The target is an SsgA family sporulation/cell division regulator from Actinomycetota.

Target sequence: MPTIVTTEMNLKLVLTAERSVTVLALFDYAAHEPFSVRATFRTSEGDVNWVFARDLLAEGLRKPVGDGDIAVWPSKNASGDIFCLSLSSPSGQALMEAPREQIEEFLMRTYTVVPAGSESGMIDIDGLIDRLLSDGGPATL

Starting minibinder sequence: MRVKIKNFRKIFERAYGKKRGEEIFEIVKKYFEKYGLDEDTELDISISELVNLGLAMYLLYKRRR

Structure prediction before any mutation:
């Protein structure tokens, strides 16, 4: 059975300079997918899923990183230290503020399960490629 | 899901950022070109599998250099 790390946290979704709403976010990490973190953002209009590189999130705790459709950076708001996420999709852009400590704790738990530098040993890359090349085969449309 | 290789670029950009995602996309694209697969080829892969494949290939490429 793969090892899974999961947590819930309340994020602030910034609508305007003066308005924000709380969004429940579920973060999960699986050791057999060692380079990535999945987030599910539960909004009033439905769930939004996003897959992040784990190391992008970790670097974002220390300094601004990312560009284009994803950027993350450390900051502060009235509640204290926060971790900011700017996500862009065809349906729009979102700025979210997460409690920094909760992001740090989640990532620390993931690095306890699969330390940085050990990720490649947790993924069967040859098996995945074999599946992609043989199951139903590649197709050109 | 079925995803065209050319669309891997946006998936990597959303997971890694634009600069790093582009670099990883070029490595992954060249890897599949060795098997005769062009950008319009569809592969059945999940987003998380693809993100993990991308960085795994990138690290293998960097170790050979």
């Amino acid at each position: 059975m793969p090892t899974i790390v999961t947590t819930e946290m309340n994020l602030k979704l910034v609508l305007t300079a003066e308005r924000s709403v709380t969004v429940l976010a579920l973060f999960d990490y699986a050791a057999h997918e060692p380079f990535s973190v999945r987030a599910t953002f539960r909004t009033s209009e439905g769930d939004v899923n996003w897959v992040f590189a784990r190391d992008l999130l970790a670097e974002g705790l220390r300094k601004p990183v990312g560009d284009g459709d994803i950027a993350v950076w450390p900051s502060k708001n009235a509640s204290g230290d926060i971790f900011c996420l700017s996500l862009s999709s065809p349906s729009g852009q979102a700025l979210m503020e997460a409690p920094r400590e909760q992001i740090e704790e989640f990532l620390m738990r993931t690095y306890t399960v699969v330390p940085a530098g050990s990720e490649s040993g947790m993924i069967d890359i040859d098996g995945l490629i074999d599946r992609l090349l043989s199951d139903g085969g590649p197709a050109t449309l | 899901m079925r995803v065209k290789i050319k669309n891997f670029r946006k998936i990597f950009e959303r997971a890694y950022g634009k600069k790093r995602g582009e670099e990883i996309f070029e490595i992954v694209k060249k890897y599949f070109e060795k098997y005769g697969l062009d950008e319009d080829t569809e592969l059945d892969i999940s987003i998380s599998e693809l993100v993990n494949l991308g960085l795994a290939m990138y690290l293998l490429y960097k170790r050979r250099r």

Every structure and binding effect described here was predicted by computation rather than measured.

## Design 1: V51L

V51L, in the binder's third helix, left predicted binding about the same as in the starting sequence, which remained the reference. The binder's Val51 had rested against the target's own Val51, whereas the longer leucine reached target Ser36. The position apparently had room for a larger aliphatic side chain but gained nothing from it.

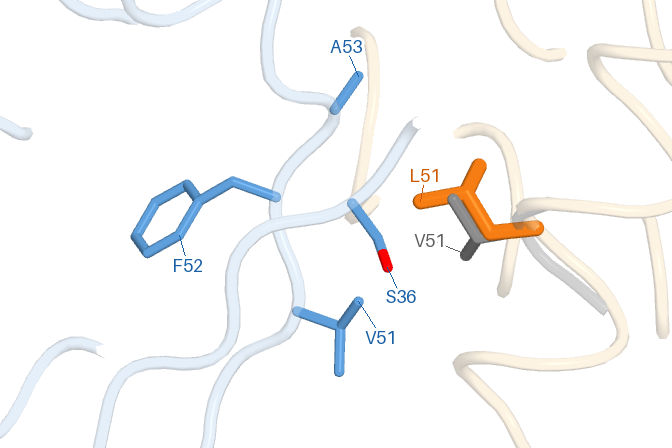
V51L is shown with the old side chain in gray, the new one in orange, and target Ser36, Val51, Phe52 and Ala53 in blue. These views use one predicted model apiece and draw its polar contacts as dashes; only those that persist from model to model count as bonds in the text.

## Design 2: L43W

With L43W in the binder's second strand, the modelled interaction was essentially unchanged. Leucine had lain against Pro138 in a target loop, and the much bulkier tryptophan met Leu132 in a target helix instead. One hydrophobic contact seems to have replaced another, and the mutation was not kept.

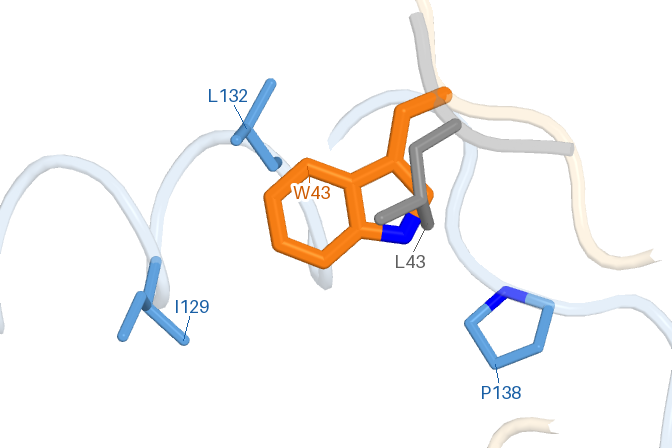
L43W is shown with target Ile129, Leu132 and Pro138.

## Design 3: V51G

V51G made a far poorer predicted binder and was discarded. Without a side chain, this binder position lost its contact with target Val51 and found no lasting substitute. Glycine also tends to destabilize helices. Since leucine had been tolerated, the position probably needed a side chain to fill the interface, support the third helix, or both.

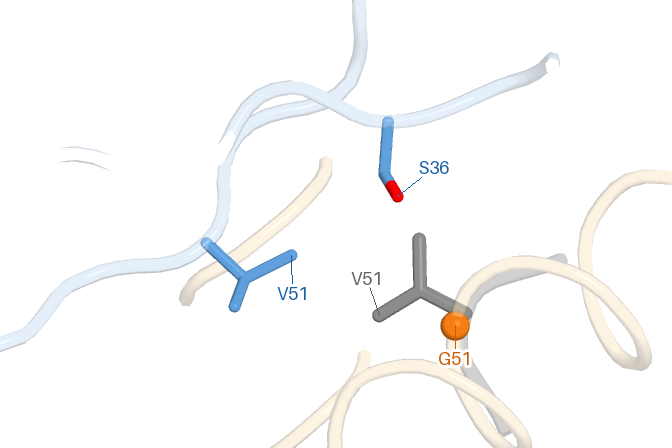
V51G appears beside target Ser36 and Val51.

## Design 4: Y35I

Y35I, in the binder's second helix, was expected to have little effect on affinity and was not carried forward. Isoleucine touched target Leu133 just as tyrosine had, suggesting that this contact called for nonpolar surface more than for a ring or hydroxyl.

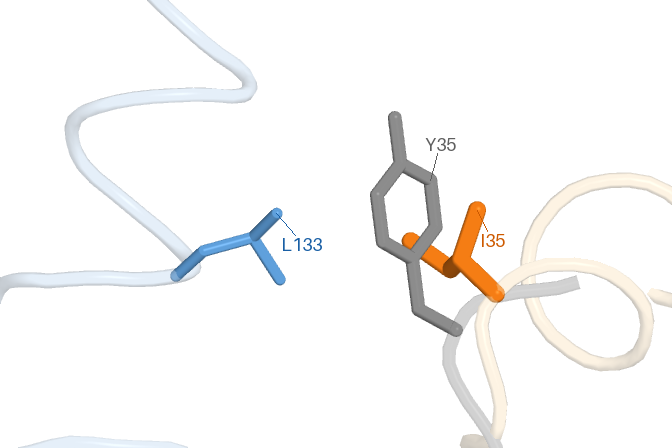
Y35I is drawn next to target Leu133.

## Design 5: Y16F

Y16F, in the binder's first helix, improved predicted binding and became the new reference. Both rings sat against target Ala53, and they differ only by tyrosine's hydroxyl. Removing a polar group may have suited this nonpolar spot, although the contacts alone did not explain the gain. Elsewhere, binder Tyr35 picked up target Ile129 while binder Leu53 lost it, and binder Asp44 and Glu49 gave up contacts with the same target helix.

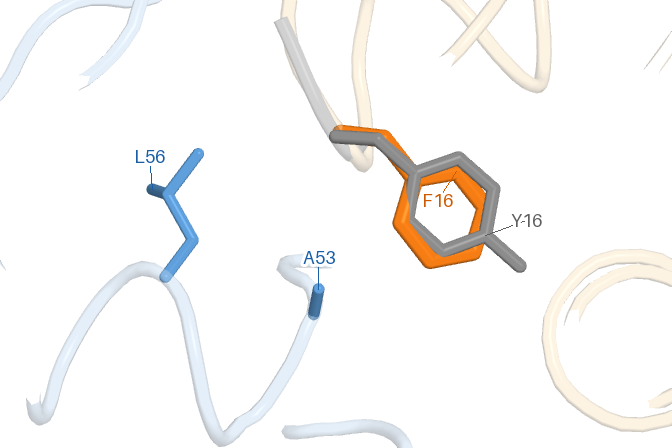
Y16F is shown with target Ala53 and Leu56.

## Design 6: R14N

By the model, a design with R14N in the first helix was about as likely to bind as the reference, which stayed in place. Binder Arg14 had touched target Trp50 and Asp69 and hydrogen-bonded to the backbone of target Ser88. The shorter asparagine kept only the packing and backbone hydrogen bond with Trp50, so arginine's reach and charge appeared dispensable.

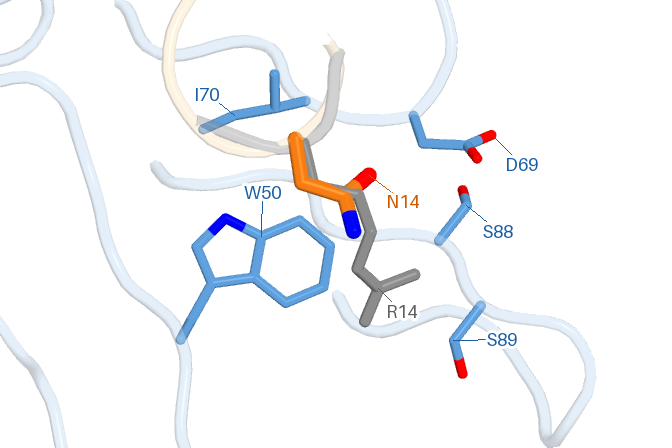
R14N is shown among target Trp50, Asp69 and Ser88.

## Design 7: N52S

The modelled interaction got much weaker with N52S, in the binder's third helix, and the reference was retained. Asn52 had fitted against target Glu33 and Phe35, hydrogen-bonding to the Phe35 backbone and to target Ser36. Serine still touched Phe35 but made neither bond. In this setting, its shorter side chain probably could not reach those polar partners.

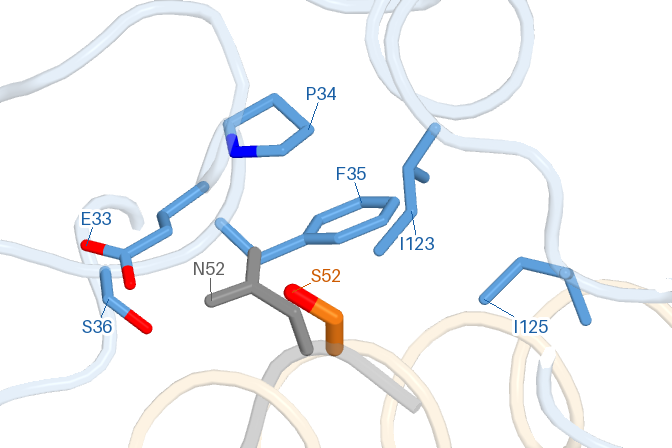
N52S appears with target Glu33, Pro34, Phe35 and Ser36.

## Design 8: R2E/R14V/E49R

R2E/R14V/E49R sharply reduced predicted binding and was dropped. In the binder's first strand, Arg2 had only grazed target Asp135, and glutamate made no persistent contact. Binder Val14 still touched target Trp50 but lacked the backbone hydrogen bond that both arginine and asparagine had made. In the third helix, E49R exchanged a salt bridge with target Arg131 for one with target Glu33 and added contact with target Leu128. The lost Trp50 bond was a plausible cause, but no single mutation could be blamed.

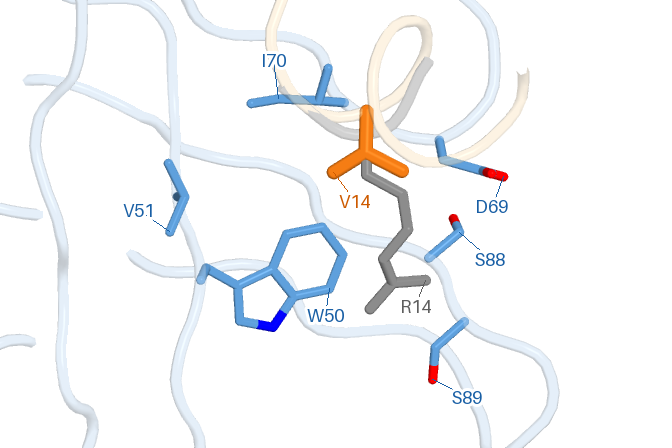
R14V is drawn with target Trp50, Val51, Asp69 and Ser88.

## Design 9: R14N/Y35K/M57I

Predicted binding held steady with R14N/Y35K/M57I, leaving the reference as it was. Binder Asn14 again preserved the bond to target Trp50. Binder Lys35 kept target Ile129 but lost Leu133. In the third helix, Met57 had spanned target Ile125 and Ile129, whereas isoleucine merely brushed Ile125. New contacts may have compensated: binder Phe32 met Ile129, and binder Leu37 and Thr41 met target Pro138.

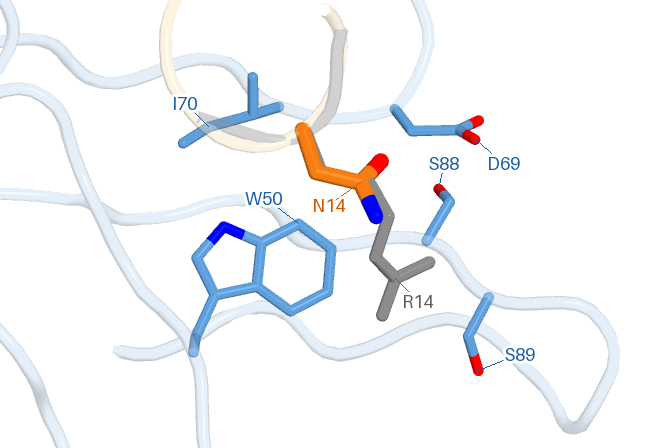
R14N appears near target Trp50, Asp69 and Ser88.

## Design 10: R14N/I27V/L43V

R14N/I27V/L43V gave neither a better nor a poorer predicted binder and was not adopted. Binder Asn14 behaved as before. Position 27, in the binder's second helix, made no consistent target contact with either side chain, and L43V removed only a glancing touch on target Leu132. Trimming such peripheral side chains apparently cost little.

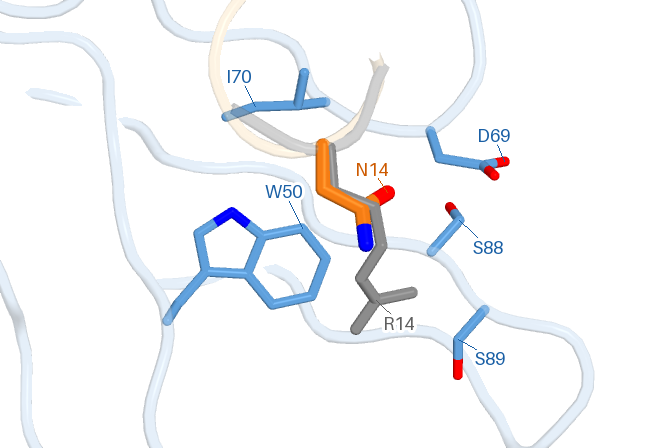
R14N is shown alongside target Trp50, Asp69, Ile70 and Ser88.

## Design 11: A15F

A15F, in the binder's first helix, was expected to reduce affinity greatly and was rejected. Ala15 had formed a hydrogen bond from its backbone to that of target Ala53. Phenylalanine lay against target Val51 and Phe52, but that bond disappeared. So did binder Lys10's salt bridge with target Asp69 and binder Arg14's hydrogen bonds to target Trp50 and Ser88. The large ring probably wedged the helix away from the target's strands.

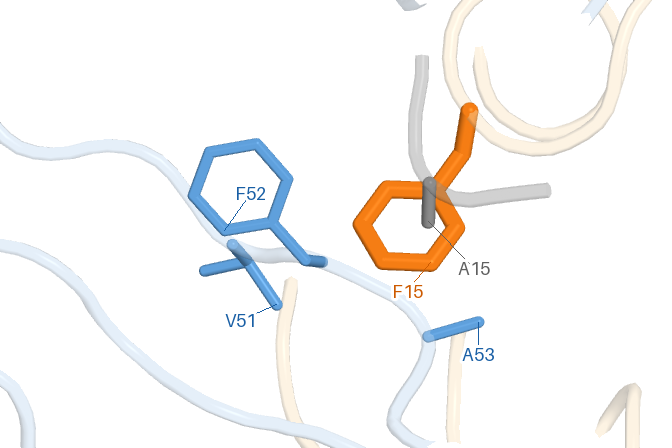
A15F is drawn beside target Val51, Phe52 and Ala53.

## Design 12: F16V

F16V left the modelled interaction about as strong, and the binder kept Phe16. The ring's firm contact with target Ala53 gave way to light touches on target Ala53, Leu56, Gly66 and Ile70. That valine matched phenylalanine while tyrosine had done less well suggested that a fully nonpolar side chain mattered more here than an aromatic one.

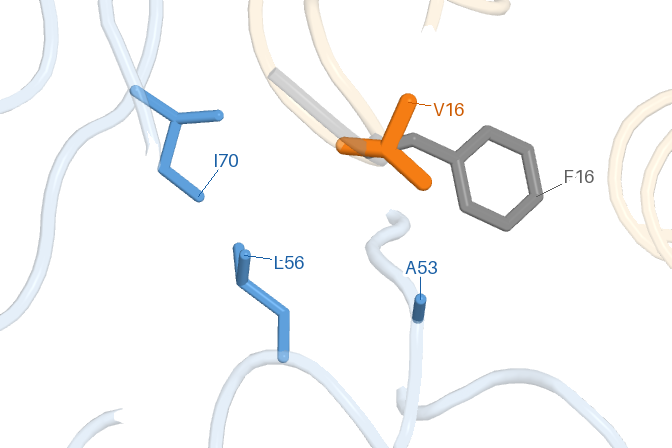
F16V appears with target Ala53, Leu56 and Ile70.

## Design 13: S48A

S48A, in the binder's third helix, made no appreciable difference to predicted binding, so the reference stood. Ser48 had hydrogen-bonded to target Glu33, while alanine only skimmed target Glu33, Ser36, Arg38 and Val51. The bond seemed to be worth little, as often happens when water can satisfy both partners.

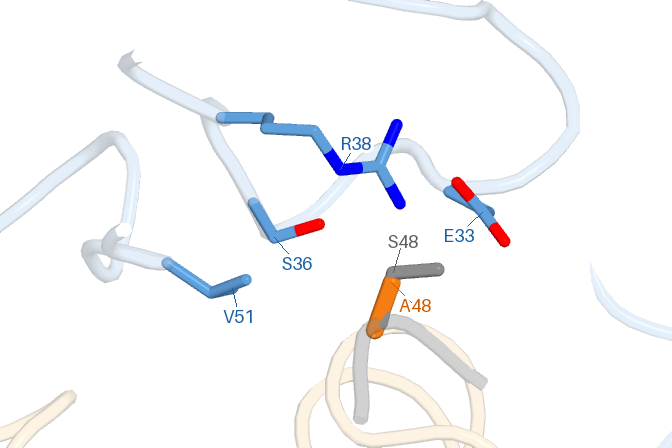
S48A is shown among target Glu33, Ser36, Arg38 and Val51.

## Design 14: S48A/N52S/L55K

S48A/N52S/L55K, all in the binder's third helix, produced a better predicted binder and became the reference. Ala48 gave up serine's bond to target Glu33 but now settled against target Arg38 and Val51, with a backbone hydrogen bond to target Ser36. Ser52 retained asparagine's contacts and added hydrogen bonds, including to the backbone of Glu33 and Ser36. Binder Lys55 kept leucine's contact with target Phe35 and formed a salt bridge with target Asp55, while binder Arg20 switched from Asp55 to target Glu59.

Alone, S48A had been neutral and N52S strongly unfavorable. Perhaps the smaller side chains together let the helix sit close enough for serine to reach the target backbone. L55K was never tried alone, so the gain belonged to the combination.

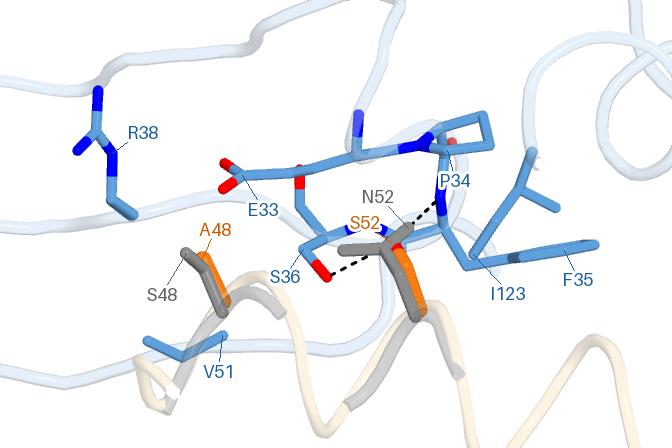
N52S and S48A are drawn with target Glu33, Phe35, Ser36, Arg38 and Val51.

## Design 15: K10R

Predicted binding was about level with the new reference after K10R, and this first-helix mutation was not kept. Binder Lys10 had formed a salt bridge with target Asp69, whereas arginine, despite the same charge, found no regular partner. That bridge therefore appeared to contribute little.

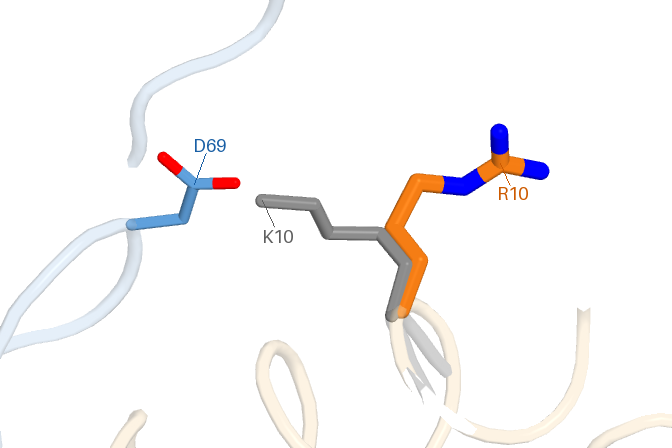
K10R is shown with target Asp69.

## Design 16: K10R/R14N/L60K

K10R/R14N/L60K was about equally likely to bind, by the model, and did not replace the reference. Binder positions 10 and 14 both lost salt bridges with target Asp69: Arg10 just grazed target Pro90, and Asn14 held on to target Trp50 alone. In the third helix, Lys60 met target Ile125 more fully than leucine had, presumably through its aliphatic stem. Charge pairing with Asp69 again seemed optional.

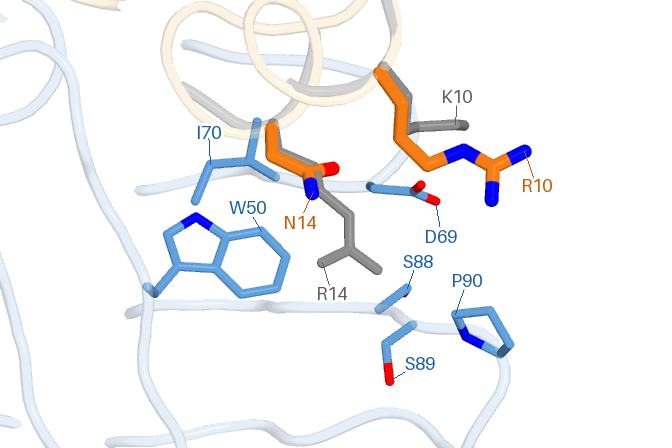
R14N and K10R appear with target Trp50, Asp69, Ser88 and Pro90.

## What the target wants from a binder

Design 14 was the best overall, carrying Y16F/S48A/N52S/L55K. It was a far better predicted binder than the starting sequence, and its interface was modelled with confidence.

Final sequence: MRVKIKNFRKIFERAFGKKRGEEIFEIVKKYFEKYGLDEDTELDISIAELVSLGKAMYLLYKRRR

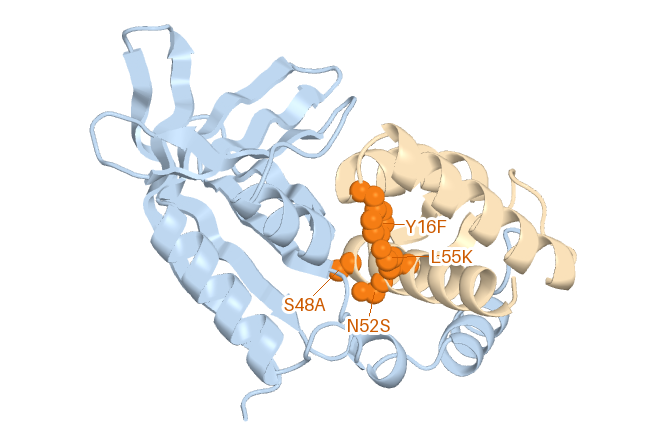
The whole final complex is shown with the target in pale blue, the binder in pale orange, and side chains that differ from the start as orange spheres.

The predictions favor a close fit to the target's strands, secured by backbone hydrogen bonds. In the binder's first helix, that means a small residue at 15 beside target Ala53 and a nonpolar one, phenylalanine or valine, at 16. Position 14 can be arginine or asparagine, both of which preserved the bond to target Trp50.

In the third helix, they favor an aliphatic side chain at 51 and a polar one at 52 that can hydrogen-bond to the target stretch from Glu33 to Ser36. Asparagine managed this in the original setting, while serine did so when accompanied by binder Ala48 and Lys55. Binder Tyr35, Ile45, Leu53, Ala56 and Met57 supply nonpolar cover for the target helix from Ile125 to Leu133, with some latitude at 35 and 57.

The changes to avoid are bulk at binder position 15, glycine at 51, N52S by itself and the combination R2E/R14V/E49R. Salt bridges to target Asp69 seemed expendable. Neighboring positions on a helix are worth testing together, because a mutation that reduces predicted binding alone can be part of a set that improves it.